Q: How does an antibody grip a surface where long, positively charged side chains lie beside small hydrophobic patches and a glycine-containing loop that offers much of its backbone? That is the problem at this site on UPF0223 protein FD02_GL001013, from Lactobacillales.

The target is: MKPNYQYPLEPDWSTADMVAVTTFYSLVEDAYEKGVDRDNFLAAYRAFKQVVPDQMTEKRLGREFEQVSGYSLYHVVKAARAGAGQRIRLGGVRHD

The starting antibody Fv is: VH: EVQLVQSGAEVKKPGESLKISCKGSGYISLDDATGWVRQMPGKGLEWMGLIIMLVNLKEYSPSFQGQVTISADKSITTAYLQWSSLKASDTAMYYCARTDDDVDLGYASWGQGTLVTVSS VL: DIVMTQTPLSSPVTLGQPASISCRSSQSLVNTLGIQALSWLQQRPGQPPRLLIYEASNRFSGVPDRFSGSGAGTDFTLKISRVEAEDVGVYYCMQMVKGPYTFGGGTKVEIK

Co-folded model of the target and the binder:
């Protein structure tokens, strides 16, 4: 499901910050749609956390992203952290 | 407090099938991983694989890929380890273990173990 | 696969004296998030393993403070400052950097 929705972005982020955040969002989509390399995903998550260090803000953006995409940032991050494999491909896609 | 309760000891013959269980109680996050660990008699620990129940993500050690099936029923927070045809070399203690919300790089909870004995 | 090597194989210790267990890995245990993905487990005789230390140095809830972990990269140590009778058992290090997850061969701590 390639994107006819807008990513949740903060208008005061720098260009570099927006690239880091949008890169991360695209890898969340890939985890559901075609699979993602675990190390690449975690590196993108680390870069995202440098832009969004606050857990409350991360949760809000995750909710907004799920509202537009149907994909859960939290579940992909958890799978990447808790899983052992090289690739992450989520079964039972969450669009609820 | 999280508790993992495994099914009871099994005595089997080679060629028989077996499915053992690991039921979680207390606060159980379906997002945490449940792993299976083998300990052969008098030996160390071997990681067999894991499942993340919420998303049905299964991962196997290459040593056990194709030898066992890991599955779960998330409605009762229960993980399973299954053999279609047991061998005598499957005789071992089998543990389930889980990460938790605060410790995702360690097995914070362990089941009591299920002893499987396979003999002719 | 990441090979985990523990020394010593056996550590007989006088009650009240310290014990030190080494774990070395064939690859760095620093994961992509910069975390040392090394844990220490204790298995008392006839019991399942239990978590002592995670992320190389964090003591798990309910673990006495005589247990401490240290190290980074490929070289890690578990220390018991004053060994008690209940500390008898086999200790394992475990890596959770990448699959398959692997354990050290174990170190038996016993009272001499």
């Amino acid at each position: 499901m390639k994107p006819n929705y807008q990513y949740p972005l903060e208008p005061d982020w720098s260009t570099a910050d927006m690239v880091a955040v949008t890169t991360f969002y695209s890898l969340v989509e890939d985890a559901y749609e075609k699979g993602v390399d675990r190390d690449n995903f975690l590196a993108a998550y680390r870069a995202f956390k440098q832009v969004v260090p606050d857990q409350m803000t991360e949760k809000r953006l995750g909710r907004e992203f799920e509202q537009v995409s149907g994909y859960s940032l939290y579940h992909v991050v958890k799978a990447a952290r808790a899983g052992a494999g090289q690739r992450i491909r989520l079964g039972g896609v969450r669009h609820d | 407090e999280v508790q993992l309760v495994q099914s009871g000891a099994e005595v089997k013959k080679p060629g028989e099938s077996l499915k053992i269980s690991c039921k979680g109680s207390g606060y159980i996050s379906l997002d945490d991983a449940t792993g299976w660990v083998r300990q052969m008699p008098g030996k160390g620990l071997e990681w067999m694989g894991l499942i993340i129940m919420l998303v049905n993500l299964k991962e196997y050690s290459p040593s056990f890929q194709g030898q066992v099936t890991i599955s779960a029923d998330k409605s009762i927070t229960t993980a399973y380890l299954q053999w279609s045809s047991l061998k005598a070399s499957d005789t071992a203690m089998y543990y389930c273990a889980r990460t938790d919300d605060d410790v995702d790089l360690g097995y914070a909870s362990w089941g009591q173990g299920t002893l499987v004995t396979v003999s002719s | 696969d990441i090979v985990m090597t523990q020394t010593p194989l056996s550590s007989p210790v006088t009650l009240g004296q310290p014990a030190s267990i080494s774990c070395r890995s064939s690859q760095s245990l620093v994961n992509t998030l910069g975390i040392q993905a090394l844990s220490w487990l204790q298995q008392r005789p006839g019991q399942p393993p239990r978590l002592l230390i995670y992320e190389a140095s964090n003591r798990f809830s309910g673990v006495p403070d005589r247990f401490s972990g240290s190290g980074a990269g490929t070289d890690f140590t578990l220390k018991i400052s004053r060994v008690e009778a209940e500390d008898v058992g086999v200790y394992y290090c475990m890596q959770m950097v990448k699959g398959p997850y692997t354990f050290g061969g174990g170190t038996k701590v016993e009272i001499k």

A: It has to match charge, shape and hydrogen bonding at once. All structures and outcomes here are computed predictions, with no experiment behind them. Each mutant is compared with the reference, the best design so far. Antibody residues carry H: for heavy or L: for light, target residues have no prefix, and numbering is sequential along each chain.

Q: Suppose someone swaps in H:L54Q. Is that an upgrade for binding?

A: Yes, a large predicted upgrade, and this mutant becomes the reference. In CDR-H2, glutamine rests against the target's H75 as leucine does, while H:D31 gains packing and a hydrogen bond with that histidine. A polar neighbour may suit this spot better and help the aspartate settle.

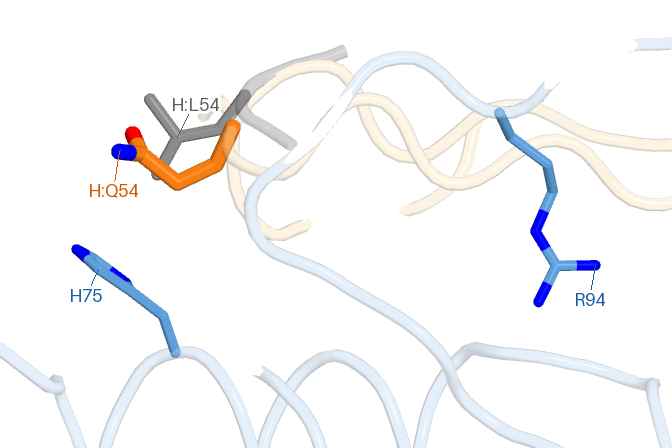
H:L54Q is shown with the old side chain gray, the new one orange, and target residues H75 and R94 blue. These views use one predicted model apiece and draw its polar contacts as dashes; only those that persist from model to model count as bonds in the text.

Q: Is binding impaired by H:L57Y?

A: Yes, predicted binding is severely impaired. This CDR-H2 leucine only grazes A79 and R89, whereas tyrosine lies against G83 and I88 and hydrogen-bonds to the G85 backbone. However, H:E59 loses its G83 contact and its hydrogen bonds to the backbone of A84 and G85, so the ring seems to displace an existing hold on the loop.

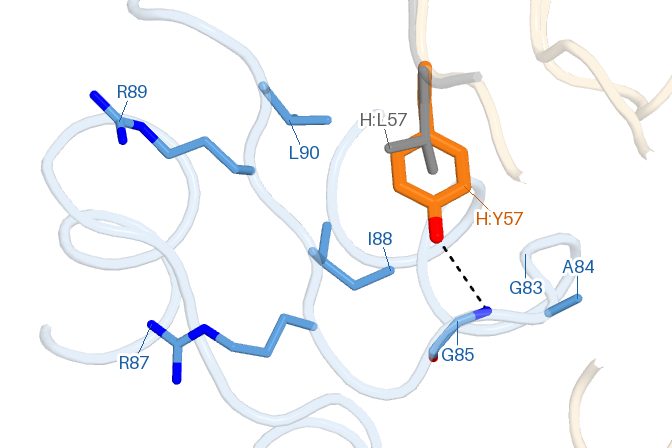
H:L57Y is shown with target residues including G83, G85 and I88.

Q: Should I expect L:Y101F to leave binding intact, or change it?

A: Expect a change for the better, and the swap joins the reference. This CDR-L3 ring keeps its contact with A84 but gives up the hydroxyl that bonds to the G83 backbone. The contacts don't explain the gain, though that bond may not repay the cost of stripping water from the hydroxyl.

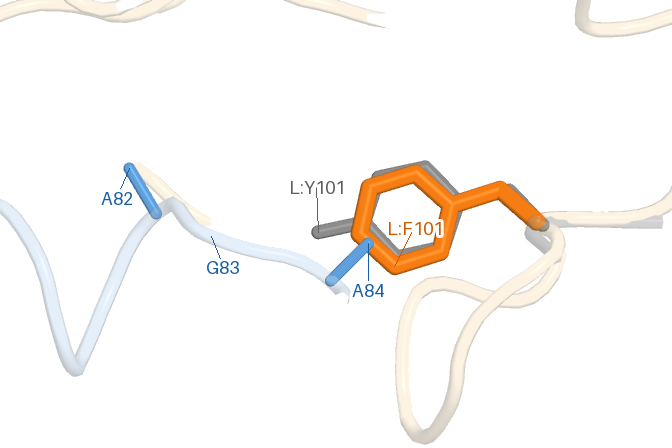
L:Y101F is shown with target residues A82, G83 and A84.

Q: Can you estimate whether H:I52W improves, impairs or maintains binding?

A: It likely impairs it, by a wide margin. Tryptophan keeps the CDR-H2 isoleucine's contacts with A79 and A82 and adds K78. Meanwhile, packing disappears between H:D31 and K78, H:L50 and G83, and H:D104 and R81. The bulky ring probably wedges its neighbours away.

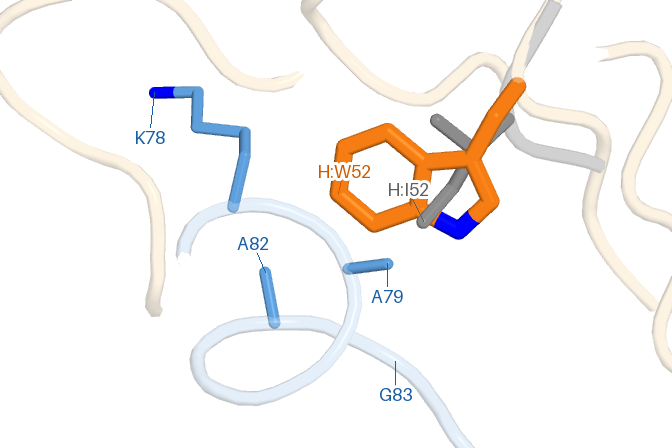
H:I52W is shown with target residues K78, A79, A82 and G83.

Q: What happens to binding if we go with H:V55Y?

A: It is predicted to get much weaker. Valine in CDR-H2 touches L90, and tyrosine adds packing and a hydrogen bond with H75. But H:Q54 loses H75, H:D31 loses Y74 and H:E59 loses G83, suggesting that the ring competes for space already in use.

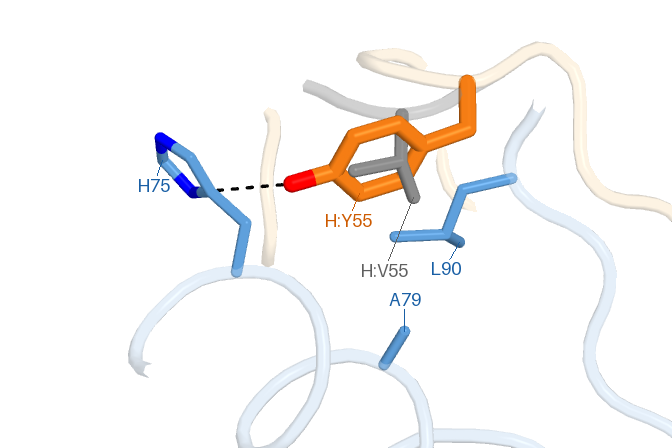
H:V55Y is shown with target residues H75, A79 and L90.

Q: Does L:M96K improve binding, or is it a liability?

A: Neither; it is computed to be neutral, so the reference stands. The CDR-L3 methionine has no consistent target contact, and lysine only brushes R38 and A82. H:V55 picks up H75 without evident benefit.

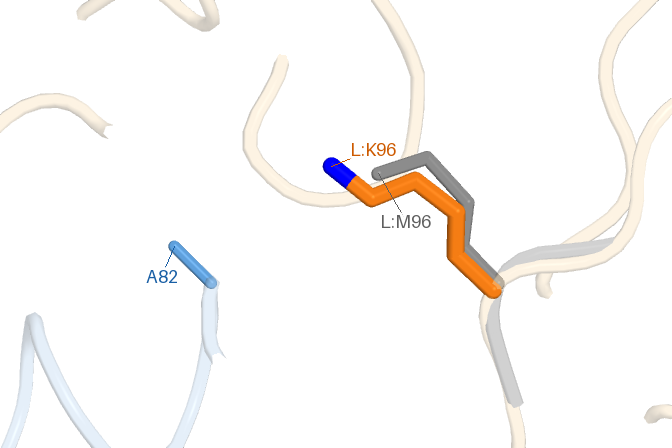
L:M96K is shown with target residue A82.

Q: Would swapping in H:V55M/L:L33Y be an upgrade?

A: No, a steep predicted downgrade. Methionine keeps L90 and extends to Y32 and H75. In CDR-L1, tyrosine keeps leucine's contact with L42 but trades R81 for Y45. The hydrogen bond from L:T32 to D39 gives way to simple contact, and packing is lost between H:D31 and Y74 and between H:D104 and R81. Either larger side chain could be responsible.

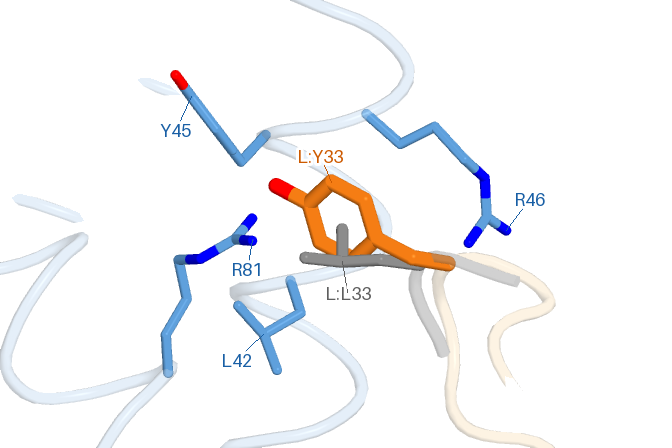
L:L33Y is shown with target residues L42, Y45, R46 and R81.

Q: Does H:V55I/L:L33F impair binding?

A: Yes, heavily, in the prediction. Isoleucine meets H75 and A79 in place of L90, while phenylalanine keeps L42 and exchanges R81 for Y45 and R46. Packing also lapses between H:D31 and H75, H:I52 and A79, and H:D104 and R81. Even swaps that stay hydrophobic appear able to unsettle their neighbours.

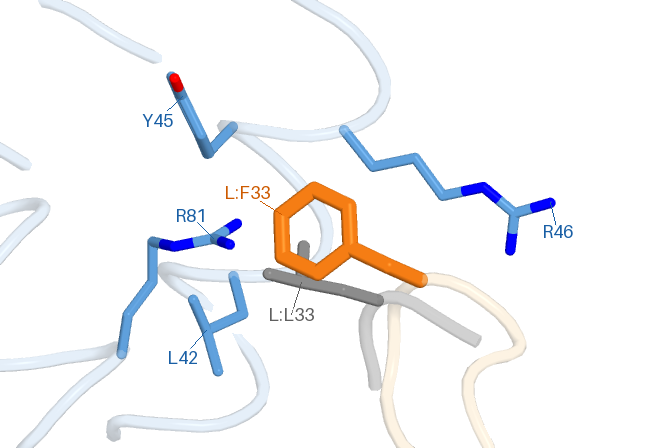
L:L33F is shown with target residues L42, Y45, R46 and R81.

Q: Should H:V103I/H:L105H leave binding intact, or change it?

A: It should leave predicted binding intact, and neither swap is carried forward. In CDR-H3, neither valine nor isoleucine at H:103 steadily engages the target. Histidine replaces leucine's glancing contact with R81 by a hydrogen bond to its backbone, which may merely offset lost bonds to water.

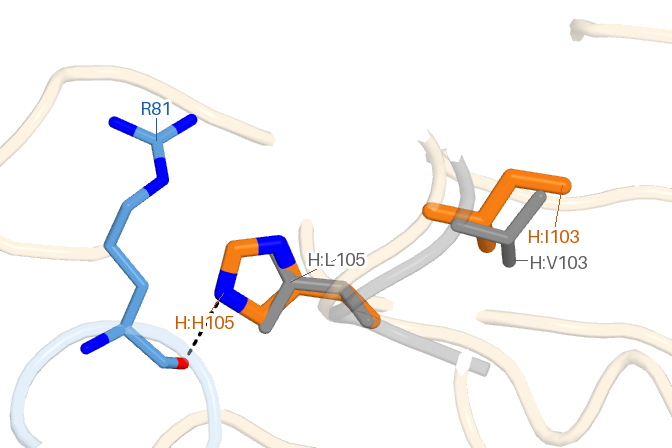
H:V103I/H:L105H is shown with target residue R81.

Q: What is your estimate for H:E59Q: improved, impaired or maintained binding?

A: Likely impaired. Like the CDR-H2 glutamate, glutamine touches G83 and A84 and hydrogen-bonds to the backbone of A84 and G85, so the contacts offer no explanation. The missing negative charge may matter beside a loop that carries R87 and R89.

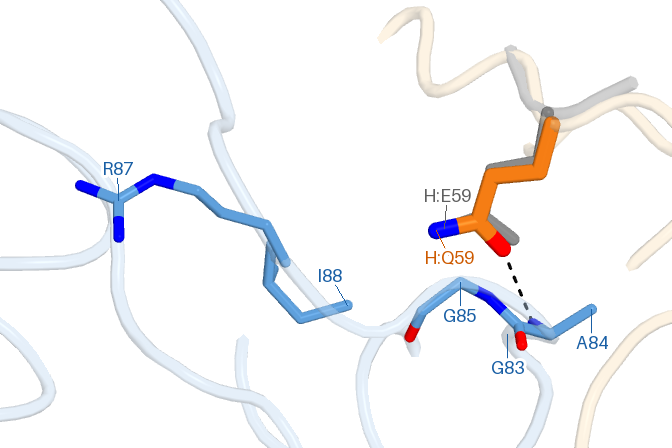
H:E59Q is shown with target residues G83, A84, G85, R87 and I88.

Q: What happens with L:L33F alone?

A: Modelled binding gets weaker. The ring again lies against L42, Y45 and R46 and gives up R81. H:D104 loses its packing with R81 and H:D31 with Y74, although H:V55 gains a backbone hydrogen bond to G91. Every aromatic tried at L:33 comes with poorer packing around R81, a plausible cause. The drop is smaller than for H:V55I/L:L33F, suggesting that isoleucine adds harm in that pair.

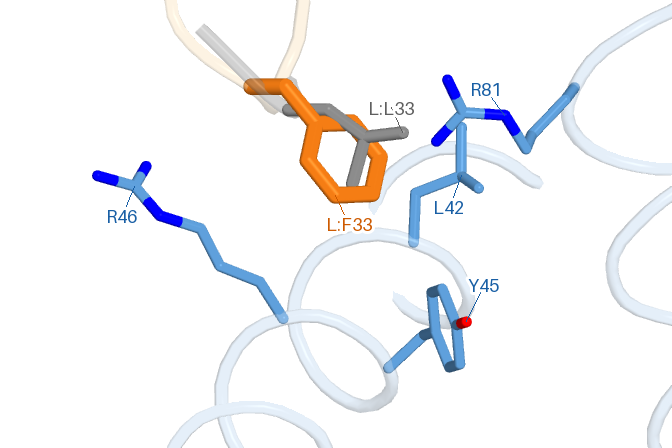
L:L33F is shown among target residues L42, Y45, R46 and R81.

Q: Is H:E59A/H:D104N an improvement or a liability?

A: It is a predicted liability. Alanine still touches A84 but loses G83 and the hydrogen bonds to the loop backbone. In CDR-H3, asparagine bonds to K78 in place of aspartate's salt bridge and packing with R81. Removing acids probably suits this basic surface poorly, though each swap's share is unclear.

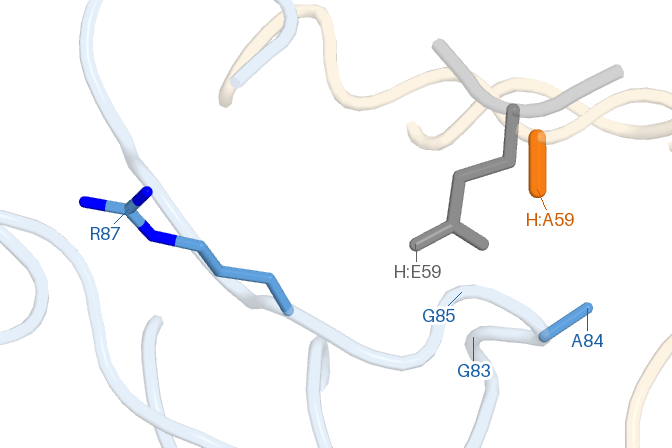
H:E59A is shown with target residues G83, A84, G85 and R87.

Q: Suppose the swap is H:L105I. Is that an upgrade?

A: No, the prediction is more of a wash, and the reference stays. Both isomers only skim R81, and H:V55 gains contact with H75. Together with the histidine mutant, this suggests a tolerant position at the edge of the interface.

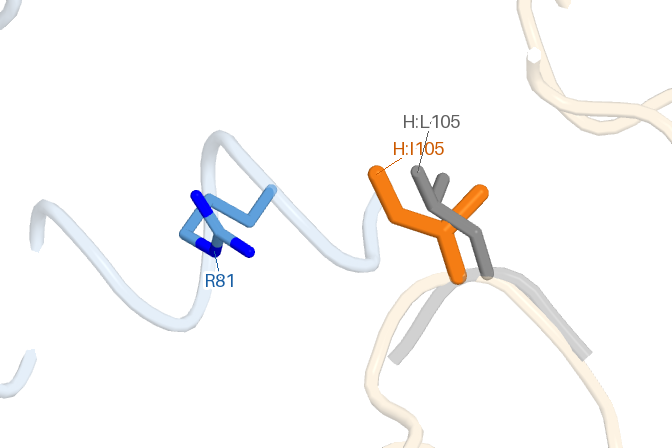
H:L105I is shown with target residue R81.

Q: Is binding impaired by H:D32P/L:F101W?

A: Yes, computed binding is impaired. Proline removes the CDR-H1 salt bridge to K78 and makes no lasting contact of its own. Tryptophan keeps A84 and adds G83, while H75 gains contact with H:V55 and loses it with H:Q54. The lost charge pair is a reasonable suspect, but proline's rigidity or tryptophan's bulk could also contribute.

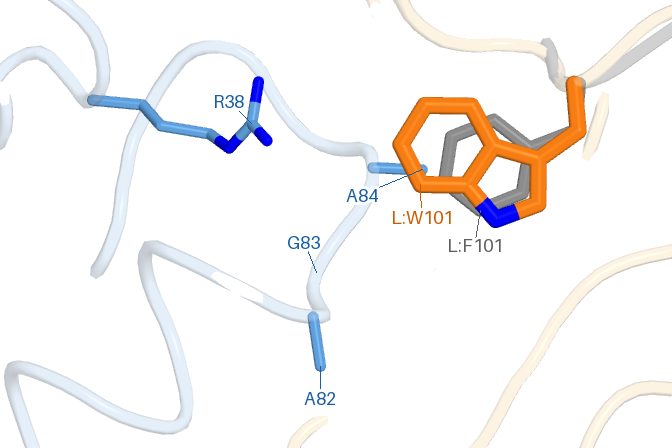
L:F101W is shown with target residues R38, A82, G83 and A84.

Q: Should I expect H:V55W to preserve binding, or change it?

A: Expect a change for the worse. Tryptophan retains L90 and reaches Y32 and H75, but H:Q54 loses H75, H:D31 loses Y74 and H:E59 loses G83. Tyrosine here brings the same losses, which supports the idea of crowding.

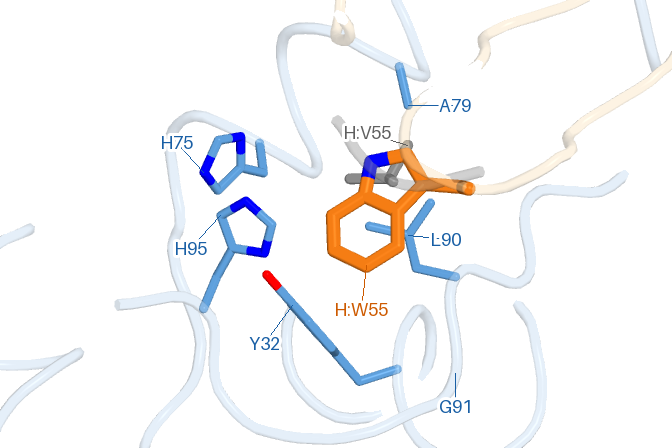
H:V55W is shown with target residues including Y32, H75 and L90.

Q: Would you estimate that H:S29N/L:V97W improves, impairs or maintains binding?

A: It likely improves it, and both swaps enter the reference. In CDR-H1, asparagine hydrogen-bonds to Y74, where serine has no stable contact. In CDR-L3, tryptophan preserves the bond from valine's backbone to R38 and spreads over R38, D39 and L42. L:K98 also gains a salt bridge with D39, and H:V55 touches H75. Both swaps seem to reach underused surface, so neither can take sole credit.

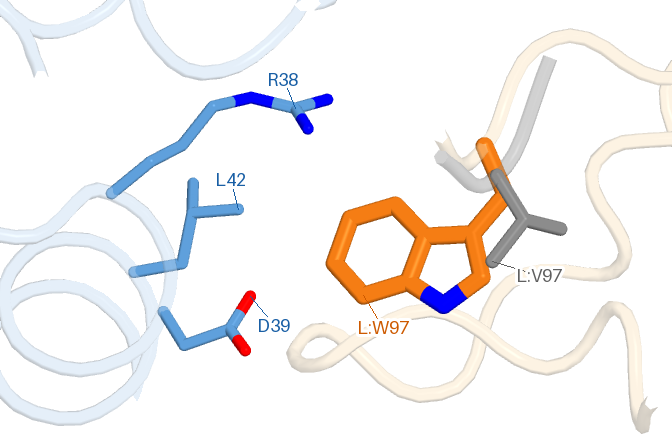
L:V97W is shown with target residues R38, D39 and L42.

Q: What happens to binding with L:G99V?

A: It weakens in the prediction. This CDR-L3 glycine forms a backbone-to-backbone hydrogen bond with A84, whereas valine only grazes G83 and A84. H:W47 and L:F101 lose A84, and H:D104 loses a salt bridge to K78. New contacts of H:L57 with A84 and L:F101 with G83 don't compensate. Glycine probably permits a close approach that a branched side chain blocks.

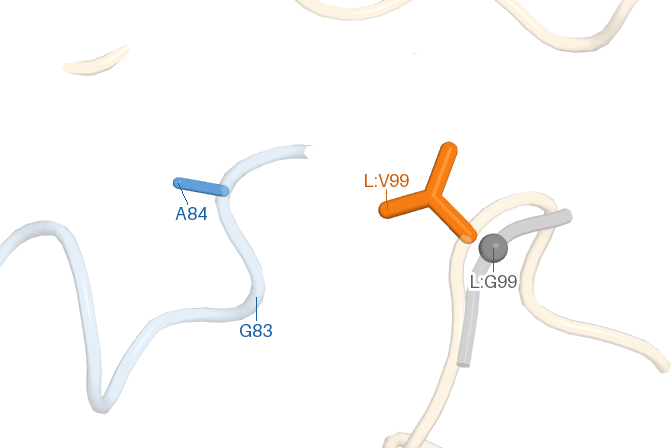
L:G99V is shown with target residues G83 and A84.

Q: Does H:E59L/L:I35E improve binding, or is it a liability?

A: It is a major predicted liability. H:E59 touches only A84 in this reference, and leucine extends that to G83 and G85, but the framework residue H:W47 loses A84. In CDR-L1, glutamate turns isoleucine's faint contact with R81 into a salt bridge. The result fits a preference for an acid at H:59, though the swaps cannot be separated here.

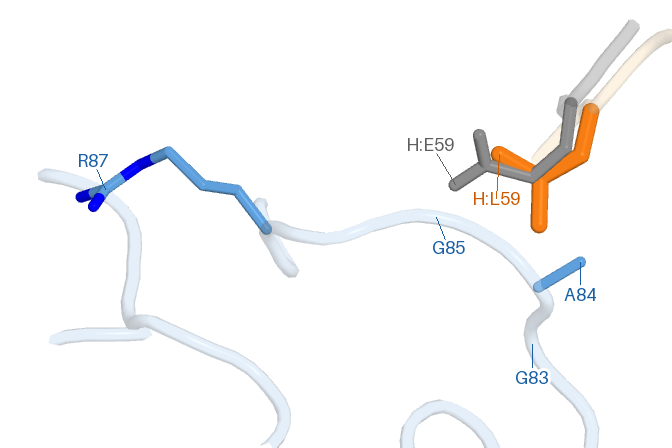
H:E59L is shown with target residues G83, A84, G85 and R87.

Q: Which design comes out best overall?

A: The one carrying H:S29N/H:L54Q/L:V97W/L:Y101F. It is predicted to bind far better than the start, and its interface is modelled with confidence.

Its sequence is: VH: EVQLVQSGAEVKKPGESLKISCKGSGYINLDDATGWVRQMPGKGLEWMGLIIMQVNLKEYSPSFQGQVTISADKSITTAYLQWSSLKASDTAMYYCARTDDDVDLGYASWGQGTLVTVSS VL: DIVMTQTPLSSPVTLGQPASISCRSSQSLVNTLGIQALSWLQQRPGQPPRLLIYEASNRFSGVPDRFSGSGAGTDFTLKISRVEAEDVGVYYCMQMWKGPFTFGGGTKVEIK

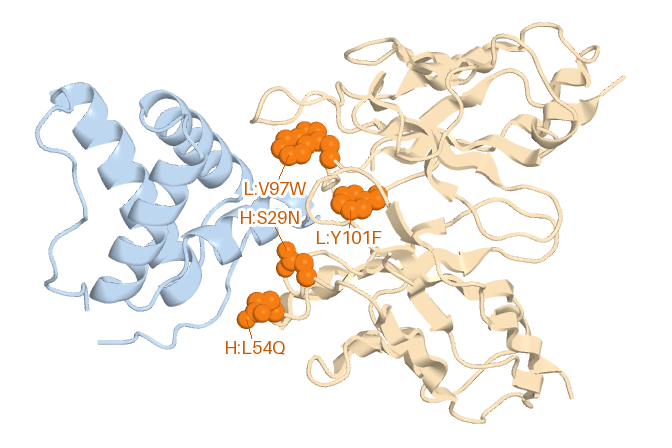
The whole final complex is shown with the target pale blue, the binder pale orange, and side chains that differ from the start as orange spheres.

Q: So what does this target want from a binder?

A: Along the helix from Y74 to R81, the predictions favor acidic and polar partners: H:D32 at K78, H:D104 at K78 and R81, and H:N29, H:D31 and H:Q54 around Y74 and H75. Around L42 they favor packing from L:T32, L:L33 and L:W97, with L:K98 pairing with D39. At the A84 loop they favor a close fit, with glycine at L:99, phenylalanine at L:101 and glutamate at H:59, alongside H:W47.

They also favor keeping the aliphatic residues H:I52, H:V55, H:L57 and L:L33, where aromatic rings gain contacts at their neighbours' expense. L:96, H:103 and H:105 tolerate the swaps tried without benefit. The things to avoid, on these predictions, are removing interface acids, crowding the loop backbone and adding bulk where the antibody already covers the surface.